# Redesigning a nanobody against a c-type cytochrome, swap by swap

The target is a c-type cytochrome from Geobacteraceae, possibly one domain of a longer protein.

Target sequence: MTSGYWKRWAAAVSFVAAVSGCGAEKGEKVTKNLLARGGKLFSVHCVGCHPAGENRIYPQKSLHAVDLRANGITTADDIVAVIRNPGRGMKKFDKSTLPDADARAIAQYILATF

Starting nanobody sequence: QVQLQESGGGLVQAGGSLRLSCAASGTIGDIVLMGWYRQAPGKEREFVATIDWFDIINYADSVKGRFTISRDNAKNTVYLQMNSLKPEDTAVYYCAVKVSVDDDYFRKEDYWGQGTQVTVSS

The predicted pose of the binder on its target:
């Protein structure tokens, strides 16, 4: 007599809720206040080399979405990582000159504007 | 879905002034960046001036102090006041806008005008 199938129904409930809530939040809670702050900080720290989102040193590495994506830069965290550890031709910004909150505001402004 | 209408180009003597206008119309999301680019014969297109949605303005070094960008938010229009014009400013001037097409500003689309000729005689 075959009877093993029917007991597996109850197990499905446990995989549920807990997981999904935390993993889905990238790029979602960007406010106009954050972007305005980021824009002001960008104009102070970045615009000398990145006017209009360009790159005066390496034109192929502009801050426009198409170039960011081509260089593997797709998130605010990716941009902050570049700010903290840039390649040649860009000034390094440590946390004493550019705190994490400010670097994130700049990064979100870049993603939203260019 | 966005149309750009440029006007204000023409022929002017060195030292003169022109004002370019570019009006955006159609089904428009958030315009995040507006500006002017130019292309002279035999040269690549170059950035001239931009203004973003927080009114942050940038100029190319070659035009600083002579050109002024501004906008009218109610009309979705950007202007370029060009003073103290030089023969080197001779080019086709293009209006460009960047529009966010979603609420998180991740996707953007670029729209370009057809260009307007500016000729500065010496």
């Amino acid at each position: 007599m075959t009877s093993g199938y029917w007991k597996r129904w109850a197990a499905a409930v446990s995989f549920v809720a807990a997981v999904s809530g935390c993993g889905a939040e990238k790029g979602e809670k960007v406010t106009k206040n954050l972007l305005a702050r980021g824009g002001k900080l960008f104009s102070v720290h970045c615009v000398g080399c990145h006017p209009a989102g360009e790159n005066r040193i390496y034109p192929q590495k502009s801050l426009h979405a198409v170039d960011l994506r081509a260089n593997g830069i797709t998130t605010a965290d990716d941009i902050v990582a570049v700010i903290r550890n840039p390649g040649r031709g860009m000034k390094k910004f440590d946390k004493s000159t550019l705190p994490d909150a400010d670097a994130r505001a700049i990064a979100q402004y870049i993603l939203a504007t260019f | 879905q966005v149309q750009l209408q440029e006007s204000g180009g023409g022929l002017v003597q060195a030292g003169g002034s022109l004002r370019l206008s570019c009006a955006a119309s159609g089904t428009i999301g958030d315009i995040v960046l507006m500006g002017w680019y130019r292309q002279a014969p035999g040269k690549e297109r170059e950035f001239v001036a931009t203004i973003d949605w927080f009114d942050i303005i940038n100029y190319a070094d070659s035009v600083k102090g002579r050109f002024t960008i501004s906008r009218d938010n109610a009309k979705n229009t950007v202007y370029l006041q060009m003073n103290s014009l030089k023969p080197e400013d001779t080019a086709v001037y293009y209006c460009a806008v960047k529009v966010s097409v979603d609420d998180d500003y991740f996707r953007k689309e670029d729209y370009w005008g057809q260009g307007t000729q500016v000729t500065v005689s010496s």

Every structure and every outcome described here is computed; none has been measured in an experiment.

## D52F/I56T/N58Y/K98L

Following D52F/I56T/N58Y in CDR2 and K98L in CDR3, the complex shows impaired predicted binding, so the starting design remains the baseline. There, binder D52 hydrogen-bonds to Y109 on a target helix and K98 hydrogen-bonds to H64 in a target loop. F52 turns to A52, T113 and F114 instead, and L98 makes only slight contact with T113. T56 loses most of I56's packing on G39 and Y109. Y58 does well locally, packing on V47, P51 and A52 and hydrogen-bonding to A52's backbone, but the whole pose shifts. The likely cost is polarity: neither phenylalanine nor leucine can replace the lost side-chain hydrogen bonds.

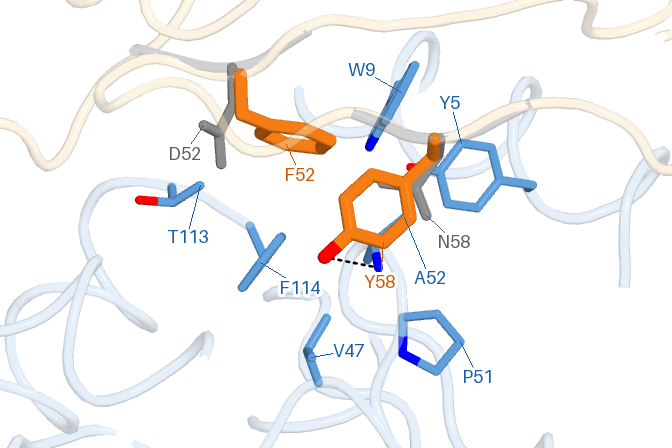
Close-up of D52F and N58Y near target residues V47, P51, A52, T113 and F114, with the old side chains in gray, the new ones in orange and the target in blue; the old binder is laid onto the new pose. These views use one predicted model apiece and draw its polar contacts as dashes; a bond that most other predictions lack is treated as absent in the text.

## V32T/D104N

Under the V32T/D104N variant, interaction with the target is predicted to be strongly disfavoured, and the baseline stands. In the baseline, V32 in CDR1 packs on target T113, while D104 in CDR3 has no steady contact with the target. The variant's placement is too uncertain to read new contacts from. Both swaps are modest in size, and the baseline contacts don't explain so large a drop.

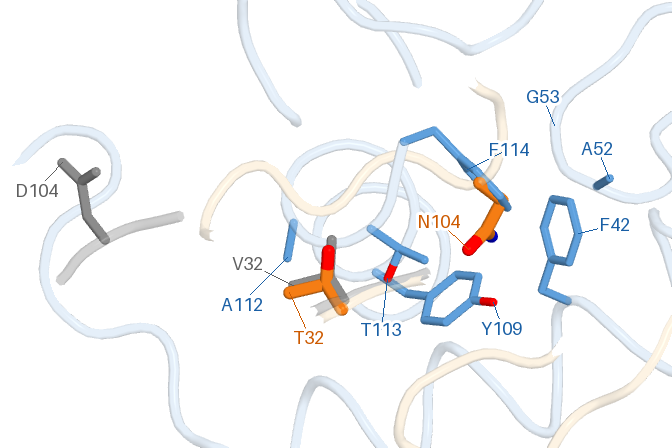
Close-up of V32T and D104N near target residues A52, Y109, T113 and F114, with the variant laid onto the earlier design's pose.

## F54K/I56V/N58L/K98Y

Were the binder to take on F54K/I56V/N58L/K98Y, the predicted result would be a large loss of binding; the baseline is kept. F54 packs on L35, A36 and Y109 of the target's helices, I56 on G39 and Y109, and N58 on P51. K98 holds H64 and packs on F114. No reliable pose emerges for the variant. A plausible contributor is F54K, which puts a charge where an aromatic ring had met a largely nonpolar surface, though four swaps made together can't be separated.

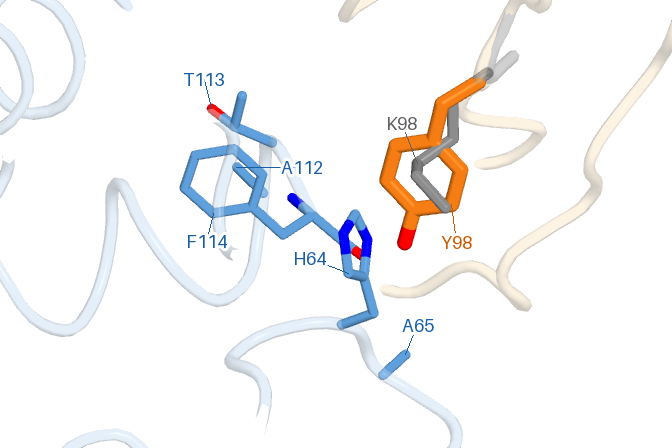
Close-up of K98Y near target residues H64, A65, T113 and F114, with the variant laid onto the earlier design's pose.

## L33S/T50L/D52N/Y105L

Against the target, L33S/T50L/D52N/Y105L makes for a much worse binder by prediction, and the baseline is unchanged. L33 in CDR1 packs on target F114, T50 on A52, and D52 on Y109, which it also hydrogen-bonds. Y105 in CDR3 lies against K32, L35 and A112. The variant's contacts can't be assigned with confidence. Serine is smaller and more polar than leucine, so weaker packing on F114 may be part of the loss, but nothing here isolates it.

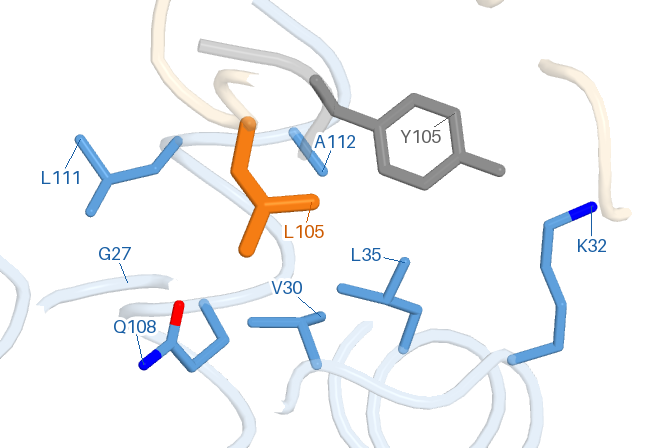
Close-up of Y105L near target residues K32, L35, L111 and A112, with the variant laid onto the earlier design's pose.

## N58K/Y105V

Following N58K/Y105V, the complex shows severely impaired predicted binding, and the baseline holds. N58 packs on target P51, and Y105 covers K32, L35 and A112. With the variant's pose unresolved, only the starting contacts can guide us. Valine is smaller than tyrosine and has no ring, so it probably covers less of that helical surface. Lysine also brings a charge to a proline contact, and the two effects can't be told apart.

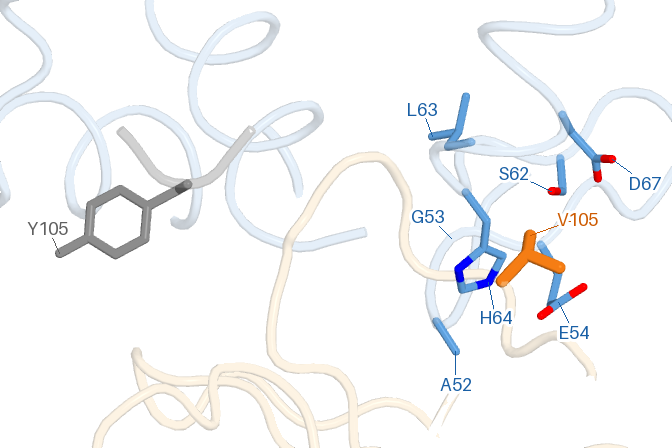
Close-up of Y105V with target residues A52, E54, H64 and D67 drawn, the variant laid onto the earlier design's pose.

## D30E/V32T/D52S/Y105L

Under the D30E/V32T/D52S/Y105L variant, interaction with the target is predicted to be about unaffected, so the baseline is not replaced. T32 keeps V32's packing on T113 and adds a hydrogen bond to that residue's backbone. S52 keeps the hydrogen bond to Y109 but loses the packing. E30 gives up D30's faint contact with K32, L105 loses steady contact with the target, and W53 no longer packs on K32. N58 adds packing on V47. The polar contacts gained or kept may offset the lost packing.

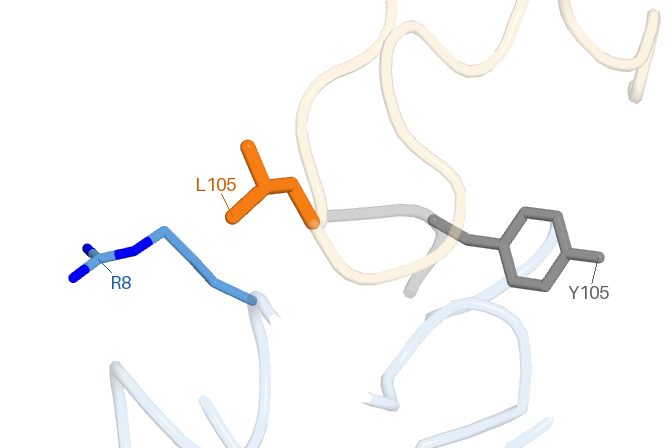
Close-up of Y105L with target residue R8 drawn, the old binder laid onto the new pose.

## D30I/L33Y/K98L/D104T

Were the binder to take on D30I/L33Y/K98L/D104T, the predicted result would be a large loss of binding, and the baseline remains. D30 only grazes target K32 and D104 touches nothing steadily, so the established contacts at stake are L33 on F114 and K98 with H64 and F114. The new arrangement can't be modelled with confidence. Leucine at 98 cannot make the side-chain hydrogen bond to H64, which may contribute, but the swaps arrive together.

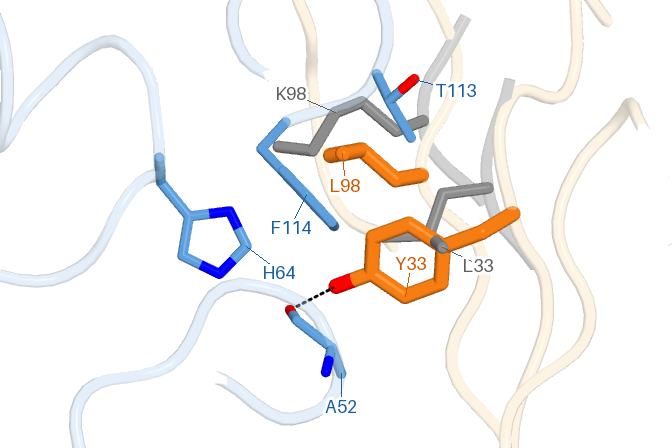
Close-up of L33Y and K98L near target residues A52, H64, T113 and F114.

## V32E

Against the target, V32E makes for a far worse binder by prediction, and the baseline stays put. This is a single swap, so the outcome belongs to it alone. V32 packs on T113, near the end of the target chain. The variant's own contacts are unclear, but glutamate brings a negative charge to a spot where the baseline has a small nonpolar side chain. That charge probably has no suitable partner there.

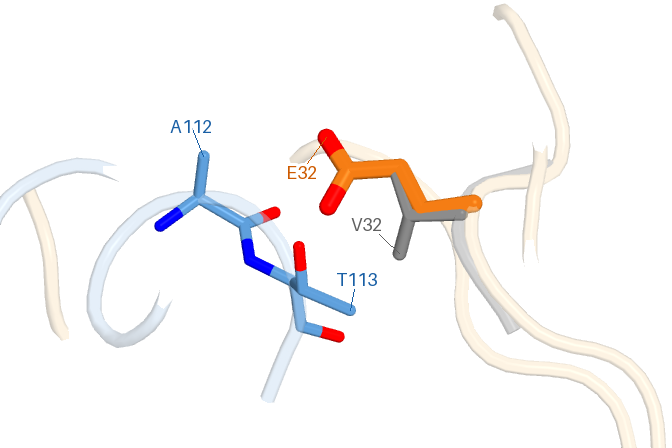
Close-up of V32E near target residues A112 and T113, with the variant laid onto the earlier design's pose.

## V32T/F106Y

Following V32T/F106Y, the complex shows improved predicted binding, and this design becomes the new baseline. T32 still packs on target T113 and now hydrogen-bonds to its backbone, which valine's side chain cannot do. In CDR3, F106 had no steady contact, and Y106 only brushes T74. D52 also gains packing on T113. The added hydrogen bond is a reasonable explanation, but the pair is not separated, and the same bond appeared in the D30E/V32T/D52S/Y105L design without an overall gain.

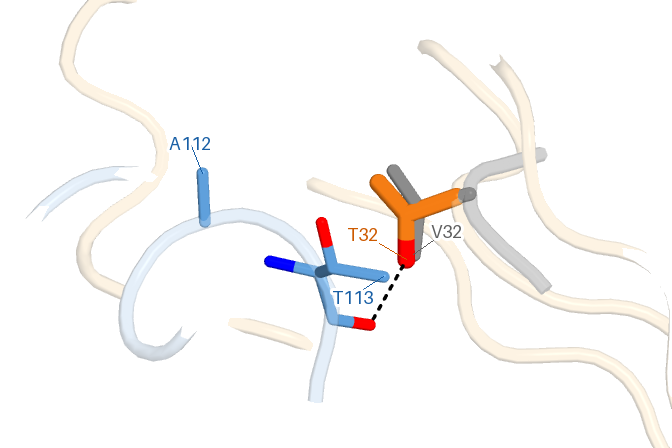
Close-up of V32T near target residues A112 and T113.

## I56N/N58I/Y105W/K108F

Under the I56N/N58I/Y105W/K108F variant, interaction with the target is predicted to be strongly disfavoured; the T32/Y106 baseline is retained. I56 packs on target G39 and Y109, N58 on P51 and A52, and Y105 on K32, L35 and A112. K108 hydrogen-bonds to the backbone of L111 and packs on A112, T113 and F114. No trustworthy pose shows what replaces these contacts. Phenylalanine cannot supply K108's hydrogen bond, one likely cost among several possible ones.

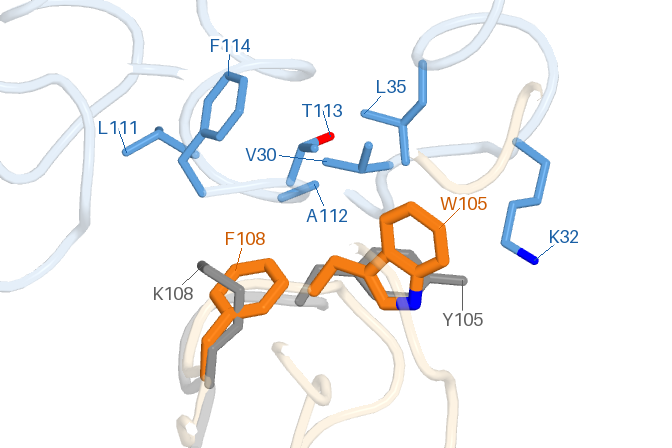
Close-up of Y105W and K108F near target residues L35, L111, A112, T113 and F114, with the variant laid onto the earlier design's pose.

## N58S

Were the binder to take on N58S, the predicted result would be an improvement in binding, and the swap is carried forward. Because it is made alone, the gain can be assigned to it. S58 keeps N58's packing on P51 and A52 in the target loop and adds a hydrogen bond to A52's backbone. Nearby, I56 picks up packing on S43, while Y105 loses its contact with K32. A small polar side chain seems to suit this spot, staying close to the loop while still able to hydrogen-bond.

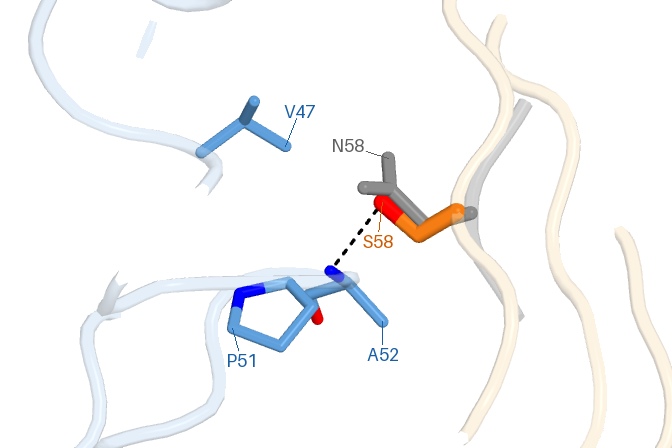
Close-up of N58S near target residues V47, P51 and A52.

## S58I/Y106F

Against the target, S58I/Y106F makes for a much worse binder by prediction, so S58 and Y106 stay in the baseline. I58 packs on V47 and P51 but loses both the packing on A52 and the hydrogen bond to its backbone. F106 moves from L111 to R69 and T74, and D52 no longer packs on T113. Isoleucine is bulkier than serine and its side chain cannot hydrogen-bond, which probably hurts, although Y106F may share the blame.

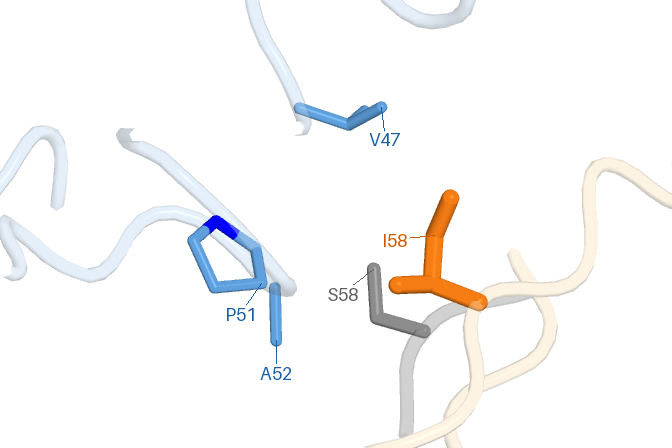
Close-up of S58I near target residues V47, P51 and A52.

## D30E/V99A

Following D30E/V99A, the complex shows essentially unchanged predicted binding, and the baseline is not replaced. D30 in CDR1 has only a light contact with target K32, while E30 forms a salt bridge with it. V99 in CDR3 has no steady contact, and neither does A99. The opposite charges of E30 and K32 explain the new bridge, but the contacts don't show why it brings no overall gain.

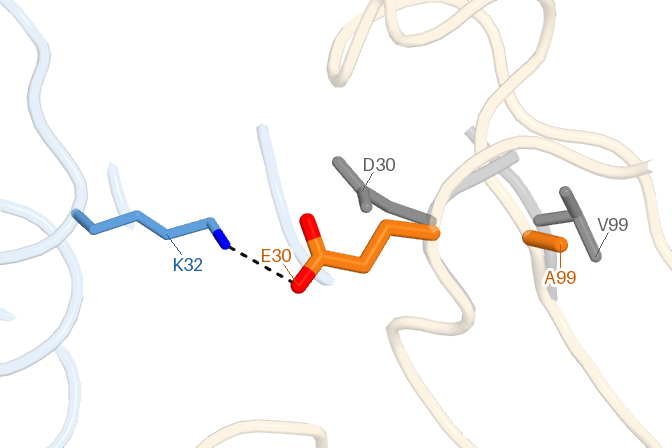
Close-up of D30E and V99A, with target residue K32 drawn.

## W53N/F54D/K98L/K108W

Under the W53N/F54D/K98L/K108W variant, interaction with the target is predicted to be strongly disfavoured, leaving the baseline in place. W53 packs on K32, L35 and A112 and hydrogen-bonds to T113; F54 packs on K32, L35, A36 and Y109. K98 and K108 hold H64 and the backbone of L111 by hydrogen bonds. The variant has no dependable pose. Replacing two large aromatic side chains with smaller polar ones probably strips nonpolar cover from the target's helices, while the two lysine swaps put further bonds at risk.

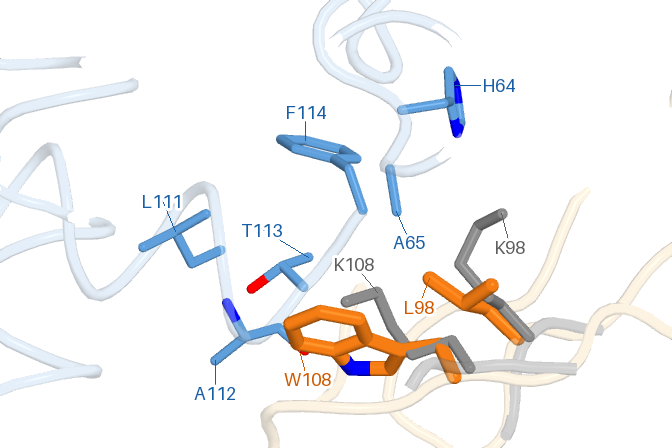
Close-up of K98L and K108W near target residues H64, L111, A112, T113 and F114, with the variant laid onto the earlier design's pose.

## D52M/F54L/Y105H/Y106M

Were the binder to take on D52M/F54L/Y105H/Y106M, the predicted result would be a large loss of binding, and the baseline persists. M52 packs on F42, A52 and F114 but gives up D52's hydrogen bond to Y109. L54 keeps L35 and A36 but loses K32 and Y109, and H105 keeps A112 but not L35. M106 still packs on L111. W53 loses its hydrogen bond to T113, though its backbone gains one to Y109, and Y37 gains one to E54. Methionine's inability to replace aspartate's hydrogen bond is a likely part of the loss.

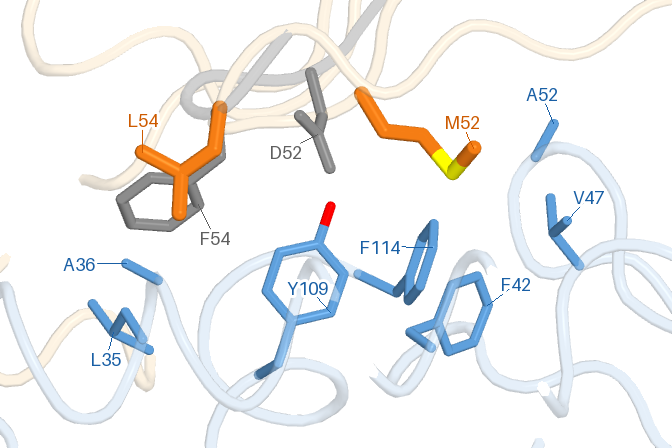
Close-up of D52M and F54L near target residues L35, A36, F42, A52, Y109 and F114.

## T50A/I56V/I57L/E109R

Against the target, T50A/I56V/I57L/E109R makes for a better binder by prediction, and all four swaps enter the baseline. A50 touches A52 only lightly where T50 had packed on it. V56 keeps I56's contacts with G39, S43 and Y109, L57 grazes V47, and R109 is as free of steady contact as E109 was. Elsewhere, L33 gains packing on A52, and Y37 packs on and hydrogen-bonds to E54, while W53 loses K32. Smaller nonpolar side chains at 50 and 56 may let neighbours settle closer, but the four swaps are not separated. Y37's bond also appeared in the D52M design, so it is not sufficient alone.

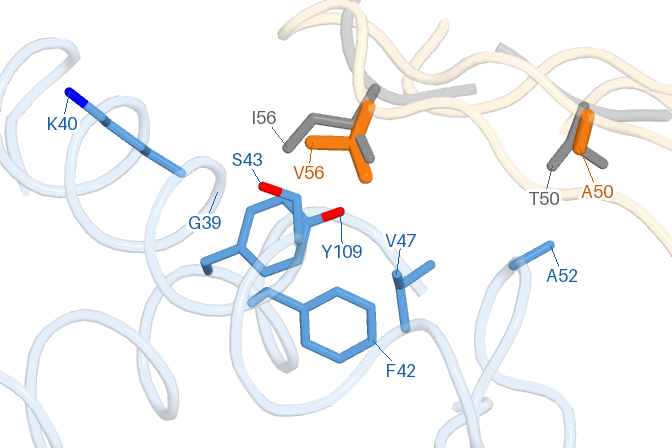
Close-up of T50A and I56V near target residues G39, S43, A52 and Y109.

## L33F/S58N/D104Y/Y106P

Following L33F/S58N/D104Y/Y106P, the complex shows severely impaired predicted binding, and the baseline is kept. Yet F33 still packs on A52 and F114, and N58 retains S58's packing on P51 and A52 and its hydrogen bond to A52's backbone. Neither Y104 nor P106 makes steady contact. Y105 gains contacts with V30, Q108 and L111, while V56 loses S43. These contacts don't account for so large a drop.

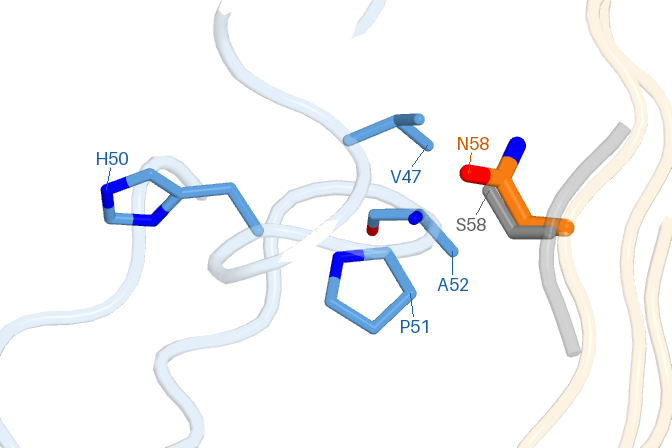
Close-up of S58N near target residues V47, P51 and A52.

## The final design

The best design overall is the one completed by T50A/I56V/I57L/E109R, which also carries V32T, F106Y and N58S. It is predicted to bind far better than the starting nanobody, and its modelled interface is confident.

Final nanobody sequence: QVQLQESGGGLVQAGGSLRLSCAASGTIGDITLMGWYRQAPGKEREFVAAIDWFDVLSYADSVKGRFTISRDNAKNTVYLQMNSLKPEDTAVYYCAVKVSVDDDYYRKRDYWGQGTQVTVSS

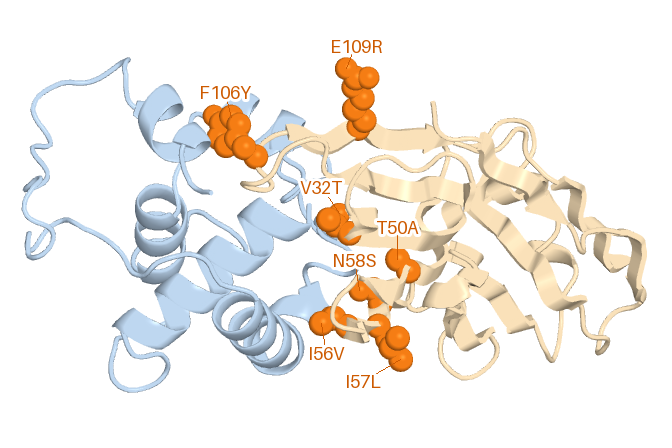
The whole final complex, with the target in pale blue, the binder in pale orange and the side chains that differ from the start shown as orange spheres.

## What this target wants from a binder

The predictions favor a binder that covers the target's nonpolar helical surface and holds its polar edges with a few well-placed hydrogen bonds. In CDR2, W53 and F54 supply the aromatic cover over L35, A36, Y109 and A112. Designs that replace them fare badly, though always with other swaps alongside. V56 fits beside G39, S43 and Y109; a medium-sized nonpolar side chain looks suitable there, while the polar replacements appear only in losing designs.

Position 58 gives the clearest positive lesson: serine beats asparagine when changed alone. Bulky or charged replacements there appear only in losing designs, although those designs also carry other swaps. Position 32 gives the clearest warning: glutamate alone is very costly. Threonine can hydrogen-bond to T113's backbone, but its designs range from much worse to better, so its benefit depends on context or on its partners.

D52 is best kept able to hydrogen-bond to Y109. Serine does this in a design that breaks even, whereas phenylalanine and methionine lose the bond in designs that fall behind. K98 and K108 are worth keeping for their bonds to H64 and L111's backbone, since every design replacing either one loses, again in company. L33 likewise has no successful replacement. Y105 is less settled: leucine appears in both an even result and a heavy loss, while valine, tryptophan and histidine appear only in losses.

Charge needs a partner. D61 of the binder pairs with target R56 and is never altered, so it is sensible to preserve. K64 sits near that same arginine with a like charge, an untested spot worth examining. A new salt bridge is no guarantee of a gain, as E30 with K32 shows. Above all, the predictions favor small changes that keep existing contacts over several simultaneous replacements at the core of the interface.